Scientist: The target is triacylglycerol lipase from Actinoplanes regularis.

Target sequence: MGGLVSLWYLKQLGGAQYVRHLASIAGANHGTTYASACLVYVTCQQMYPGSSFITTLSAGDETPGSTKYGTWYSPCDGIIIPYTSTVLSGATNNYVACQTHIGYLTDTVTLAQIRSFLAS

Starting minibinder: GDDDDVEILKIDIPATDDQEKAIAIAEELVEIAKKLADGLPVIVSVKPKKGGPGYVVSVTVAYKATKKGKKKAKKIKKQLKKAAKKVIKKFS

The two are predicted to dock like this:
């Protein structure tokens, strides 16, 4: 959810002019059907594909401004469904061959690539 | 020795001006790279080309910087370059 708030700031509130890099690590940028498991909560309703929040977030230019956008996504994620929800048009989109949603926290290879992206 | 030493095999492929074609190339290369890497970490990136229209597809395989690891990586790089030529031709 925090990553979606950051993307909302960049796209809807004109934040792209102030931010040099955005790294979305397994973000539900187009929602996730996994949110169906918790639809009693507003946050999960907002993260479901086709919600007004996701539809507004996804509308128009997905990577506005001069900000460098990077995403990391994997078919092994298990939480982001479909796993391609993370992909943003105009970003550097990084397919990680197999990584779980939580596994990124200890994936030193992927984390090194993210660090390199943020330093570019 | 340093057991944490990891080196990166990287192959950059100048992709076309078409993002959908670049993604299709990347999707084919992911499957080839996964087979060749045989358990080594693989990341395939589609990124906007700096300074111009178009996209670059980048295949990255991480390997241990041991004698055996470097020999394997050299073999993978050679095979992957050969496979990439075929994939690019398919989408040309």
């Amino acid at each position: 959810m925090g990553g979606l708030v950051s993307l909302w700031y960049l796209k809807q509130l004109g934040g792209a002019q102030y931010v040099r890099h955005l790294a979305s690590i397994a973000g539900a940028n187009h929602g996730t059907t996994y949110a169906s498991a918790c639809l009693v909560y507003v946050t999960c309703q907002q993260m479901y594909p086709g919600s007004s929040f996701i539809t507004t977030l996804s509308a128009g230019d997905e990577t506005p401004g001069s900000t460098k956008y990077g995403t990391w996504y994997s078919p092994c994620d298990g939480i982001i469904i479909p796993y391609t929800s993370t992909v943003l048009s105009g970003a550097t989109n990084n397919y990680v061959a197999c990584q779980t949603h939580i596994g990124y926290l200890t994936d030193t290879v992927t984390l090194a690539q993210i660090r390199s992206f943020l330093a570019s | 020795g340093d057991d944490d030493d990891v080196e990166i095999l990287k192959i950059d492929i100048p992709a076309t001006d078409d993002q959908e074609k670049a993604i299709a190339i990347a999707e084919e290369l992911v499957e080839i790279a996964k087979k060749l890497a045989d358990g080594l970490p693989v990341i395939v990136s589609v990124k906007p080309k700096k300074g111009g229209p178009g996209y670059v597809v980048s295949v990255t395989v991480a390997y241990k910087a041991t004698k055996k690891g470097k020999k394997k990586a050299k073999k993978i790089k050679k095979q992957l370059k050969k496979a990439a030529k075929k994939v690019i031709k398919k989408f040309s």

All structures and outcomes here are computed predictions, so real binding may differ.

Does the p.Ile43Val binder hold the target more tightly?

Colleague: Seemingly not; its predicted grip loosens greatly. Ile43, on the binder's second strand, rests against target Val96, Thr110 and Gln113. Valine is one carbon smaller and may underfill that patch. The variant has no reliable placement on the target.

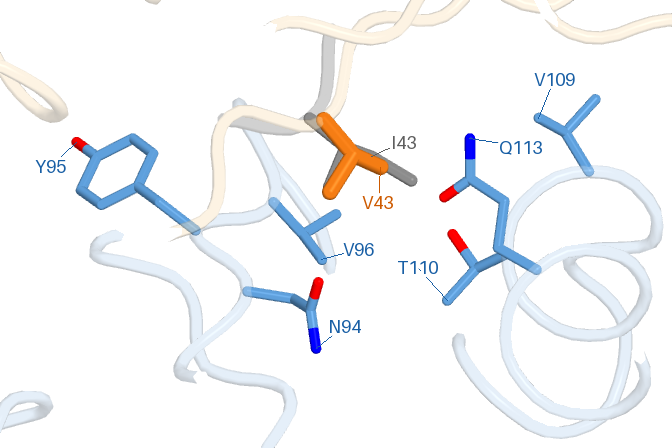
Binder p.Ile43Val near target Val96, Thr110 and Gln113, with the old side chain gray, the new one orange and target residues blue. Each close-up shows one of several predicted models, with close polar atoms joined by dashes; the text follows the consensus of the predictions, so the two can differ.

Scientist: How is binding affected by p.Ile43Thr?

Colleague: Very negatively, in the prediction, with no dependable binding arrangement. Threonine keeps isoleucine's branching but is smaller and polar, probably a poor match for target Val96.

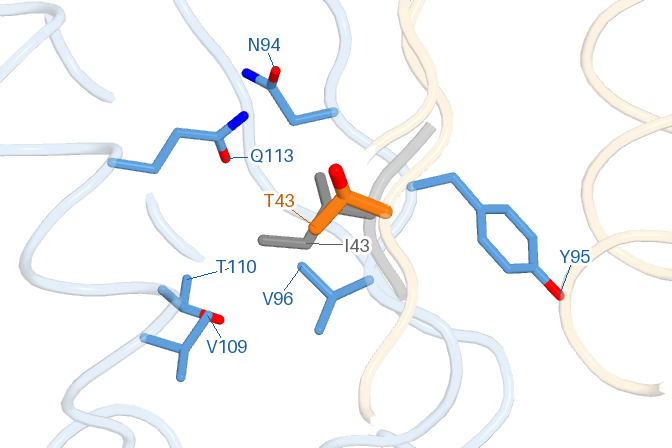
Binder p.Ile43Thr, overlaid on the earlier pose, near target Val96, Thr110 and Gln113.

Scientist: Were the binder to carry p.Val30Phe, how would it fare?

Colleague: Likely far worse than the best design so far. Val30, on the binder's first helix, lies against target Tyr95. A phenyl ring may be too bulky there, though the variant's contacts are uncertain.

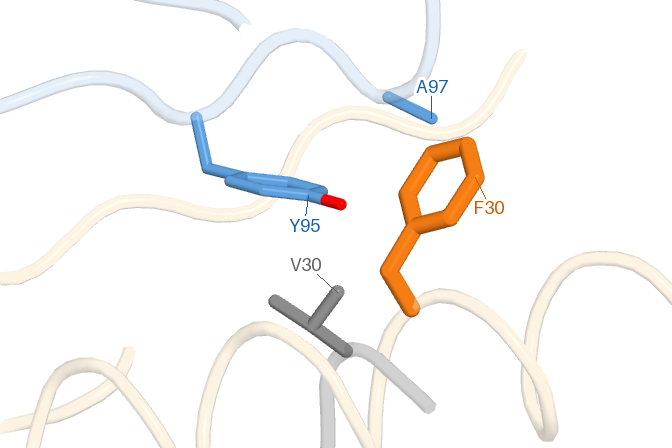
Binder p.Val30Phe near target Tyr95 and Ala97.

Scientist: Is p.Ala62Asn a good or bad idea for binding?

Colleague: Bad; predicted binding drops sharply. Ala62, on the binder's third strand, meets target Val109. Asparagine leaves the docking uncertain, perhaps because a larger, polar amide suits that nonpolar contact poorly.

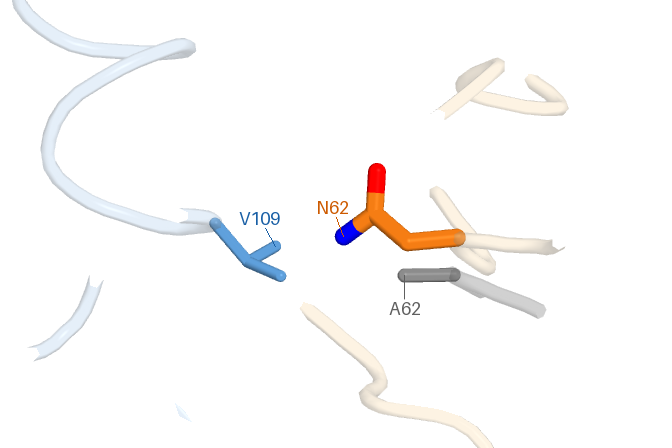
Binder p.Ala62Asn near target Val109.

Scientist: What is the effect of p.Val42Glu?

Colleague: Negative, and strongly so in the model. Binder Val42 makes a backbone hydrogen bond with target Ala97. Glutamate could make it too, but favors strands less, which may explain why no convincing complex emerges.

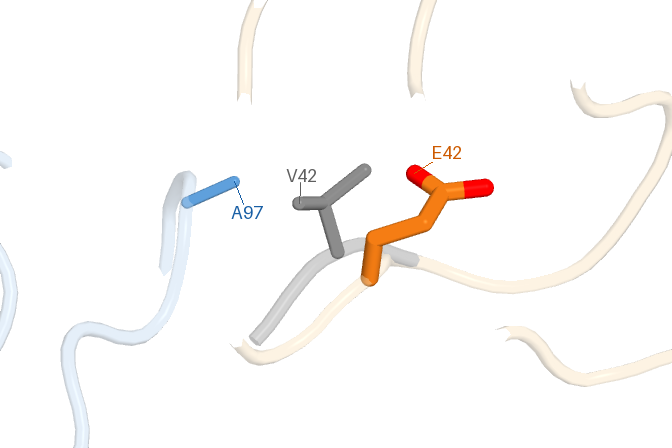
Binder p.Val42Glu near target Ala97.

Scientist: Does p.Val46Leu tighten the hold?

Colleague: Seemingly not; the modelled hold is much weaker. Val46, on the binder's second strand, pairs its backbone with target Asn93. Leucine reaches farther and lacks valine's strand-favoring branch near the backbone. Either might matter, but the variant's placement is too uncertain to tell.

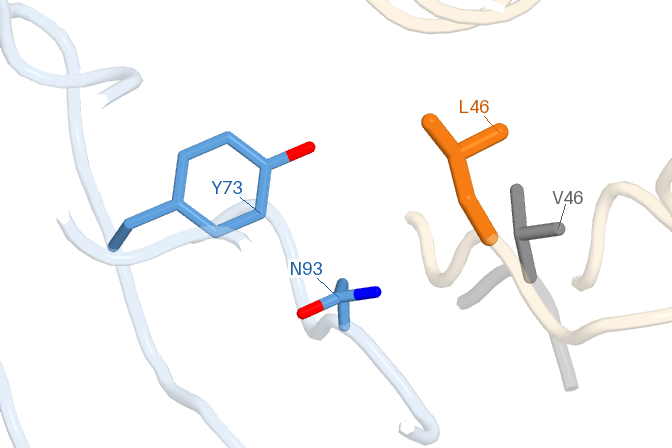
Binder p.Val46Leu near target Tyr73 and Asn93.

Scientist: How do p.Pro41Asp, p.Ile43Phe and p.Val44Thr together affect binding?

Colleague: Very negatively, by prediction. Originally, the binder's loop residue Pro41 touches target Val109, Ile43 fills the patch beside target Val96, and Val44 pairs backbones with target Tyr95. Adding charge, bulk and a hydroxyl leaves no trustworthy pose, and this step cannot apportion the blame.

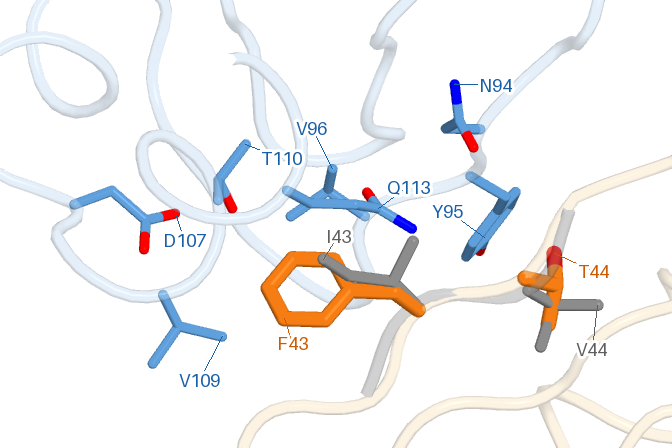
Binder p.Ile43Phe and p.Val44Thr, overlaid on the earlier pose, near target Tyr95, Val96 and Thr110.

Scientist: How would a binder with p.Lys34Arg, p.Val46Thr and p.Ala62Glu fare?

Colleague: Likely far worse than the best design so far. The original residues contact target Ala97, Asn93 and Val109, respectively, while the variant has no clear placement. Glutamate's charge beside nonpolar Val109 is one suspect, but the substitutions are not separated.

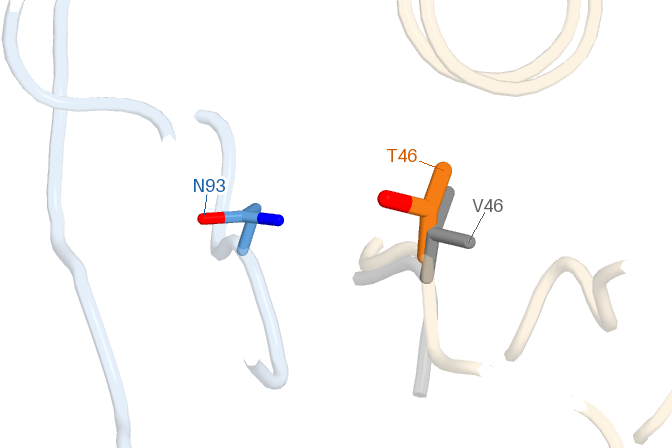
Binder p.Val46Thr near target Asn93.

Scientist: Take p.Pro41Trp, p.Val46Arg and p.Pro48Trp: good idea or bad?

Colleague: Bad; expected binding falls steeply. Binder Pro41 meets target Val109, and binder Pro48 meets target Gly90 and Ala91, bracketing the paired stretch that includes Val46. Three large side chains may crowd this stretch, though their contacts cannot be trusted.

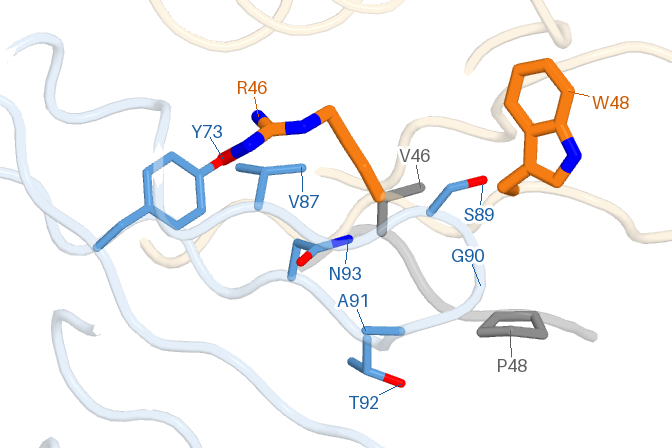
Binder p.Val46Arg and p.Pro48Trp near target Gly90, Ala91 and Asn93.

Scientist: Briefly, what is the effect of p.Ser45Tyr?

Colleague: Strongly negative, as computed. Ser45, on the binder's second strand, hydrogen-bonds to target Asn94. Tyrosine carries its hydroxyl much farther out, probably too far to keep that bond, and the docking becomes unreliable.

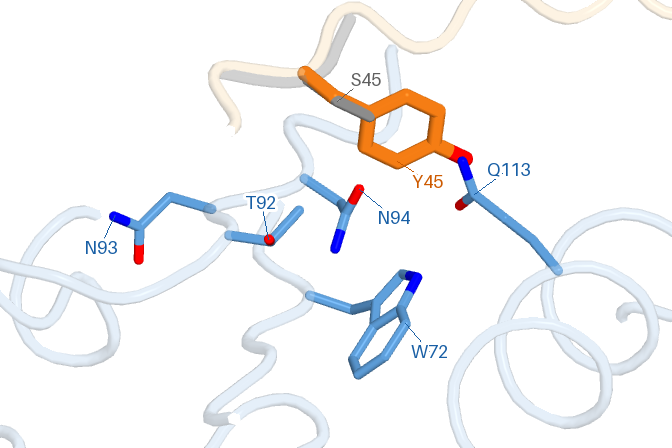
Binder p.Ser45Tyr, overlaid on the earlier pose, near target Trp72, Asn94 and Gln113.

Scientist: Does the p.Asp38Pro variant hold on more tightly?

Colleague: Seemingly yes; predicted binding improves, and the substitution is carried forward. Position 38 sits in a binder loop, where neither residue keeps contact with the target, so contacts do not explain the gain. Proline might stiffen the approach to the second strand.

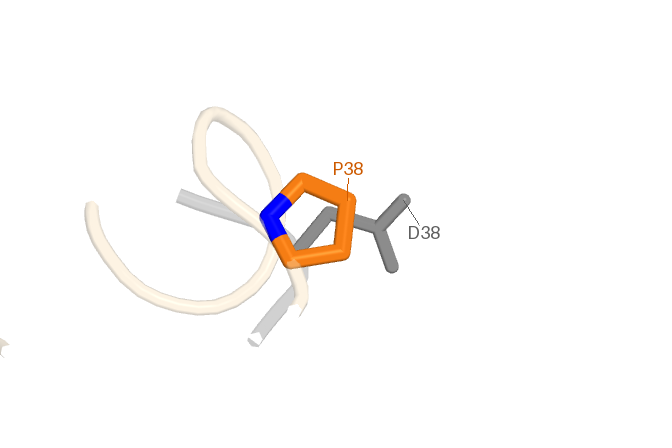
Binder p.Asp38Pro, with no target residue close enough to draw.

Scientist: With Pro38 in place, how is binding affected by p.Ile43Val?

Colleague: Very negatively again, the model suggests. Isoleucine's packing against target Val96, Thr110 and Gln113 gives way to an uncertain pose. Its extra carbon appears to matter with either loop.

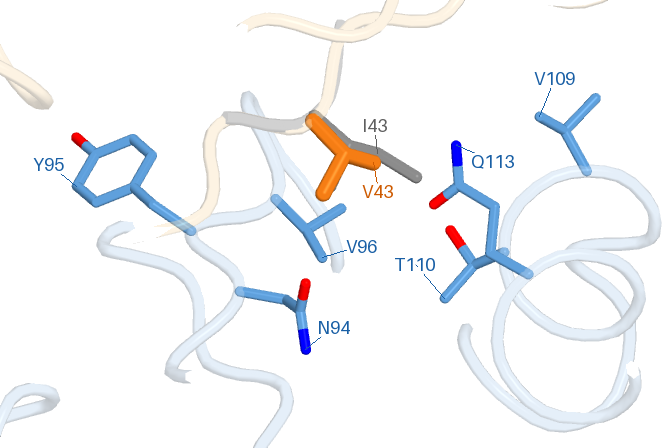
Binder p.Ile43Val near target Val96, Thr110 and Gln113.

Scientist: Were the binder to carry p.Lys34Tyr, how would it compare?

Colleague: Likely far worse than the best design so far. Lys34, on the binder's first helix, leans on target Ala97. A rigid ring may not fit where the flexible lysine does, and no credible arrangement results.

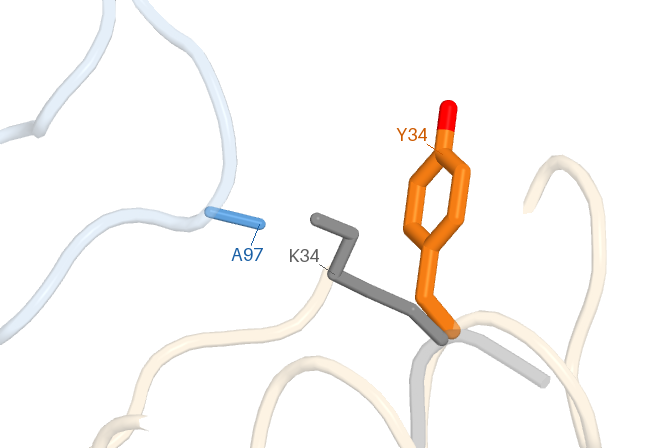
Binder p.Lys34Tyr near target Ala97.

Scientist: And p.Ile23Leu, good idea or bad?

Colleague: Good; predicted affinity rises, and the substitution stays. On the binder's first helix, Ile23 only grazes target Val87, while leucine brushes Tyr73, Val87 and Asn93. Binder Gln19 gains a hydrogen bond to the backbone of target Leu88 and contact with Ser89, and binder Glu27 gains a hydrogen bond to target Tyr83. Leucine suits helices well and may help this one settle against the target.

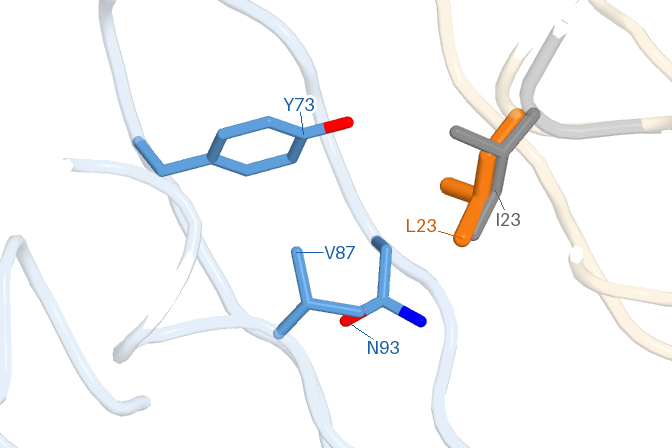
Binder p.Ile23Leu near target Tyr73, Val87 and Asn93.

Scientist: What is the combined effect of p.Gln19Glu, p.Val30Ala and p.Val46Ala?

Colleague: Positive, by prediction, and all three are kept. Binder Glu19 retains hydrogen bonds to target Ser89 and the Gly90 backbone but loses the one to Leu88. Binder Ala30 still touches target Tyr95, though no longer Ala97, and binder Ala46 preserves the backbone bond to target Asn93.

Elsewhere, binder Leu23 now rests against target Asn93 and binder Glu31 hydrogen-bonds to target Tyr95, while binder Ser45 loses a bond to target Gln113. Smaller side chains may let the helix sit closer, but no single substitution can take the credit.

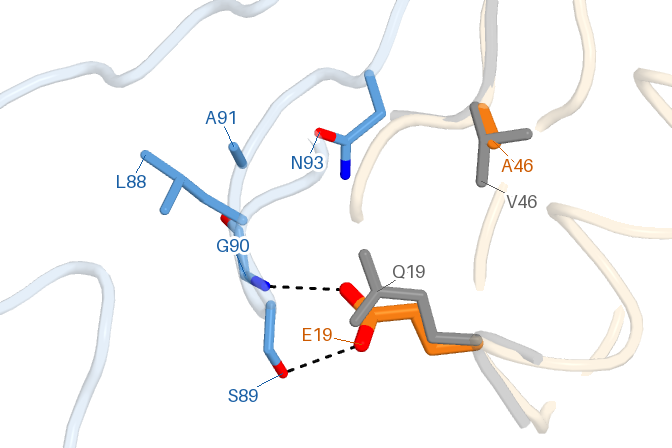
Binder p.Gln19Glu and p.Val46Ala near target Leu88, Ser89, Gly90 and Asn93.

Scientist: Do p.Leu23Asn, p.Val42Ile and p.Ala46Leu together tighten the grip?

Colleague: Seemingly not; the predicted grip loosens, so none is kept. Binder Ile42 and Leu46 preserve their positions' contacts, but polar Asn23 loses leucine's packing against target Val87 and Asn93. Binder Glu19 loses its packing with target Ser89 and its bond to Gly90, and binder Glu27 loses its bond to target Tyr83. New hydrogen bonds from binder Lys34 and Ser45 to target Tyr95 and Gln113, respectively, apparently do not compensate. The helix may be less well seated, though this step isolates no cause.

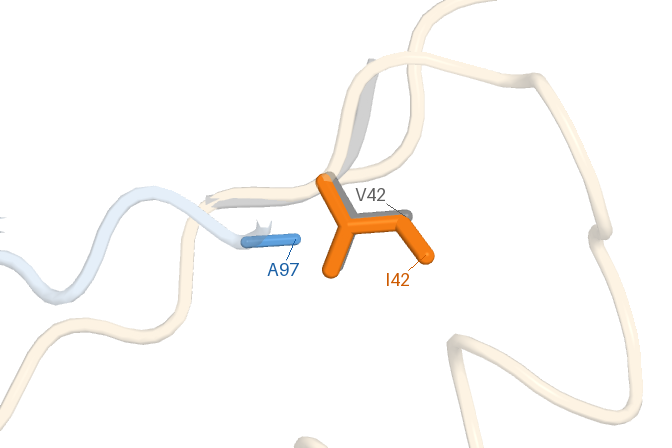
Binder p.Val42Ile near target Ala97.

Scientist: Which design is best overall?

Colleague: The one carrying p.Gln19Glu, p.Ile23Leu, p.Val30Ala, p.Asp38Pro and p.Val46Ala. It is predicted to bind far better than the start, with a confidently modelled interface.

Final sequence: GDDDDVEILKIDIPATDDEEKALAIAEELAEIAKKLAPGLPVIVSAKPKKGGPGYVVSVTVAYKATKKGKKKAKKIKKQLKKAAKKVIKKFS

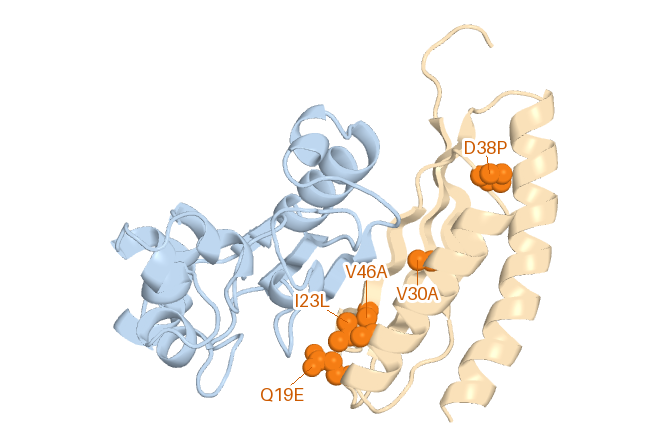
The whole final complex, with the target pale blue, the binder pale orange and side chains that differ from the start as orange spheres.

Scientist: What does this target want from a binder?

Colleague: The predictions favor a strand whose positions 42, 44 and 46 pair backbones with target Ala97, Tyr95 and Asn93, using valine, valine and alanine. Between them, they favor Ile43 filling the patch at target Val96, Thr110 and Gln113, and small, polar Ser45 bonding to target Asn94. Compact, nonpolar binder Pro41 and Ala62 cover target Val109, and proline is preferred at loop position 38.

Along the binder's helix, they favor Leu23 against target Val87 and Asn93, a small residue at 30 against target Tyr95, and Lys34 beside target Ala97. Binder glutamates 19, 27 and 31 supply hydrogen bonds to target Ser89, Tyr83 and Tyr95.

They disfavor shrinking binder Ile43, aromatic rings at 30, 34 or 45, leucine at 46, glutamate at 42 and larger, polar side chains at 62.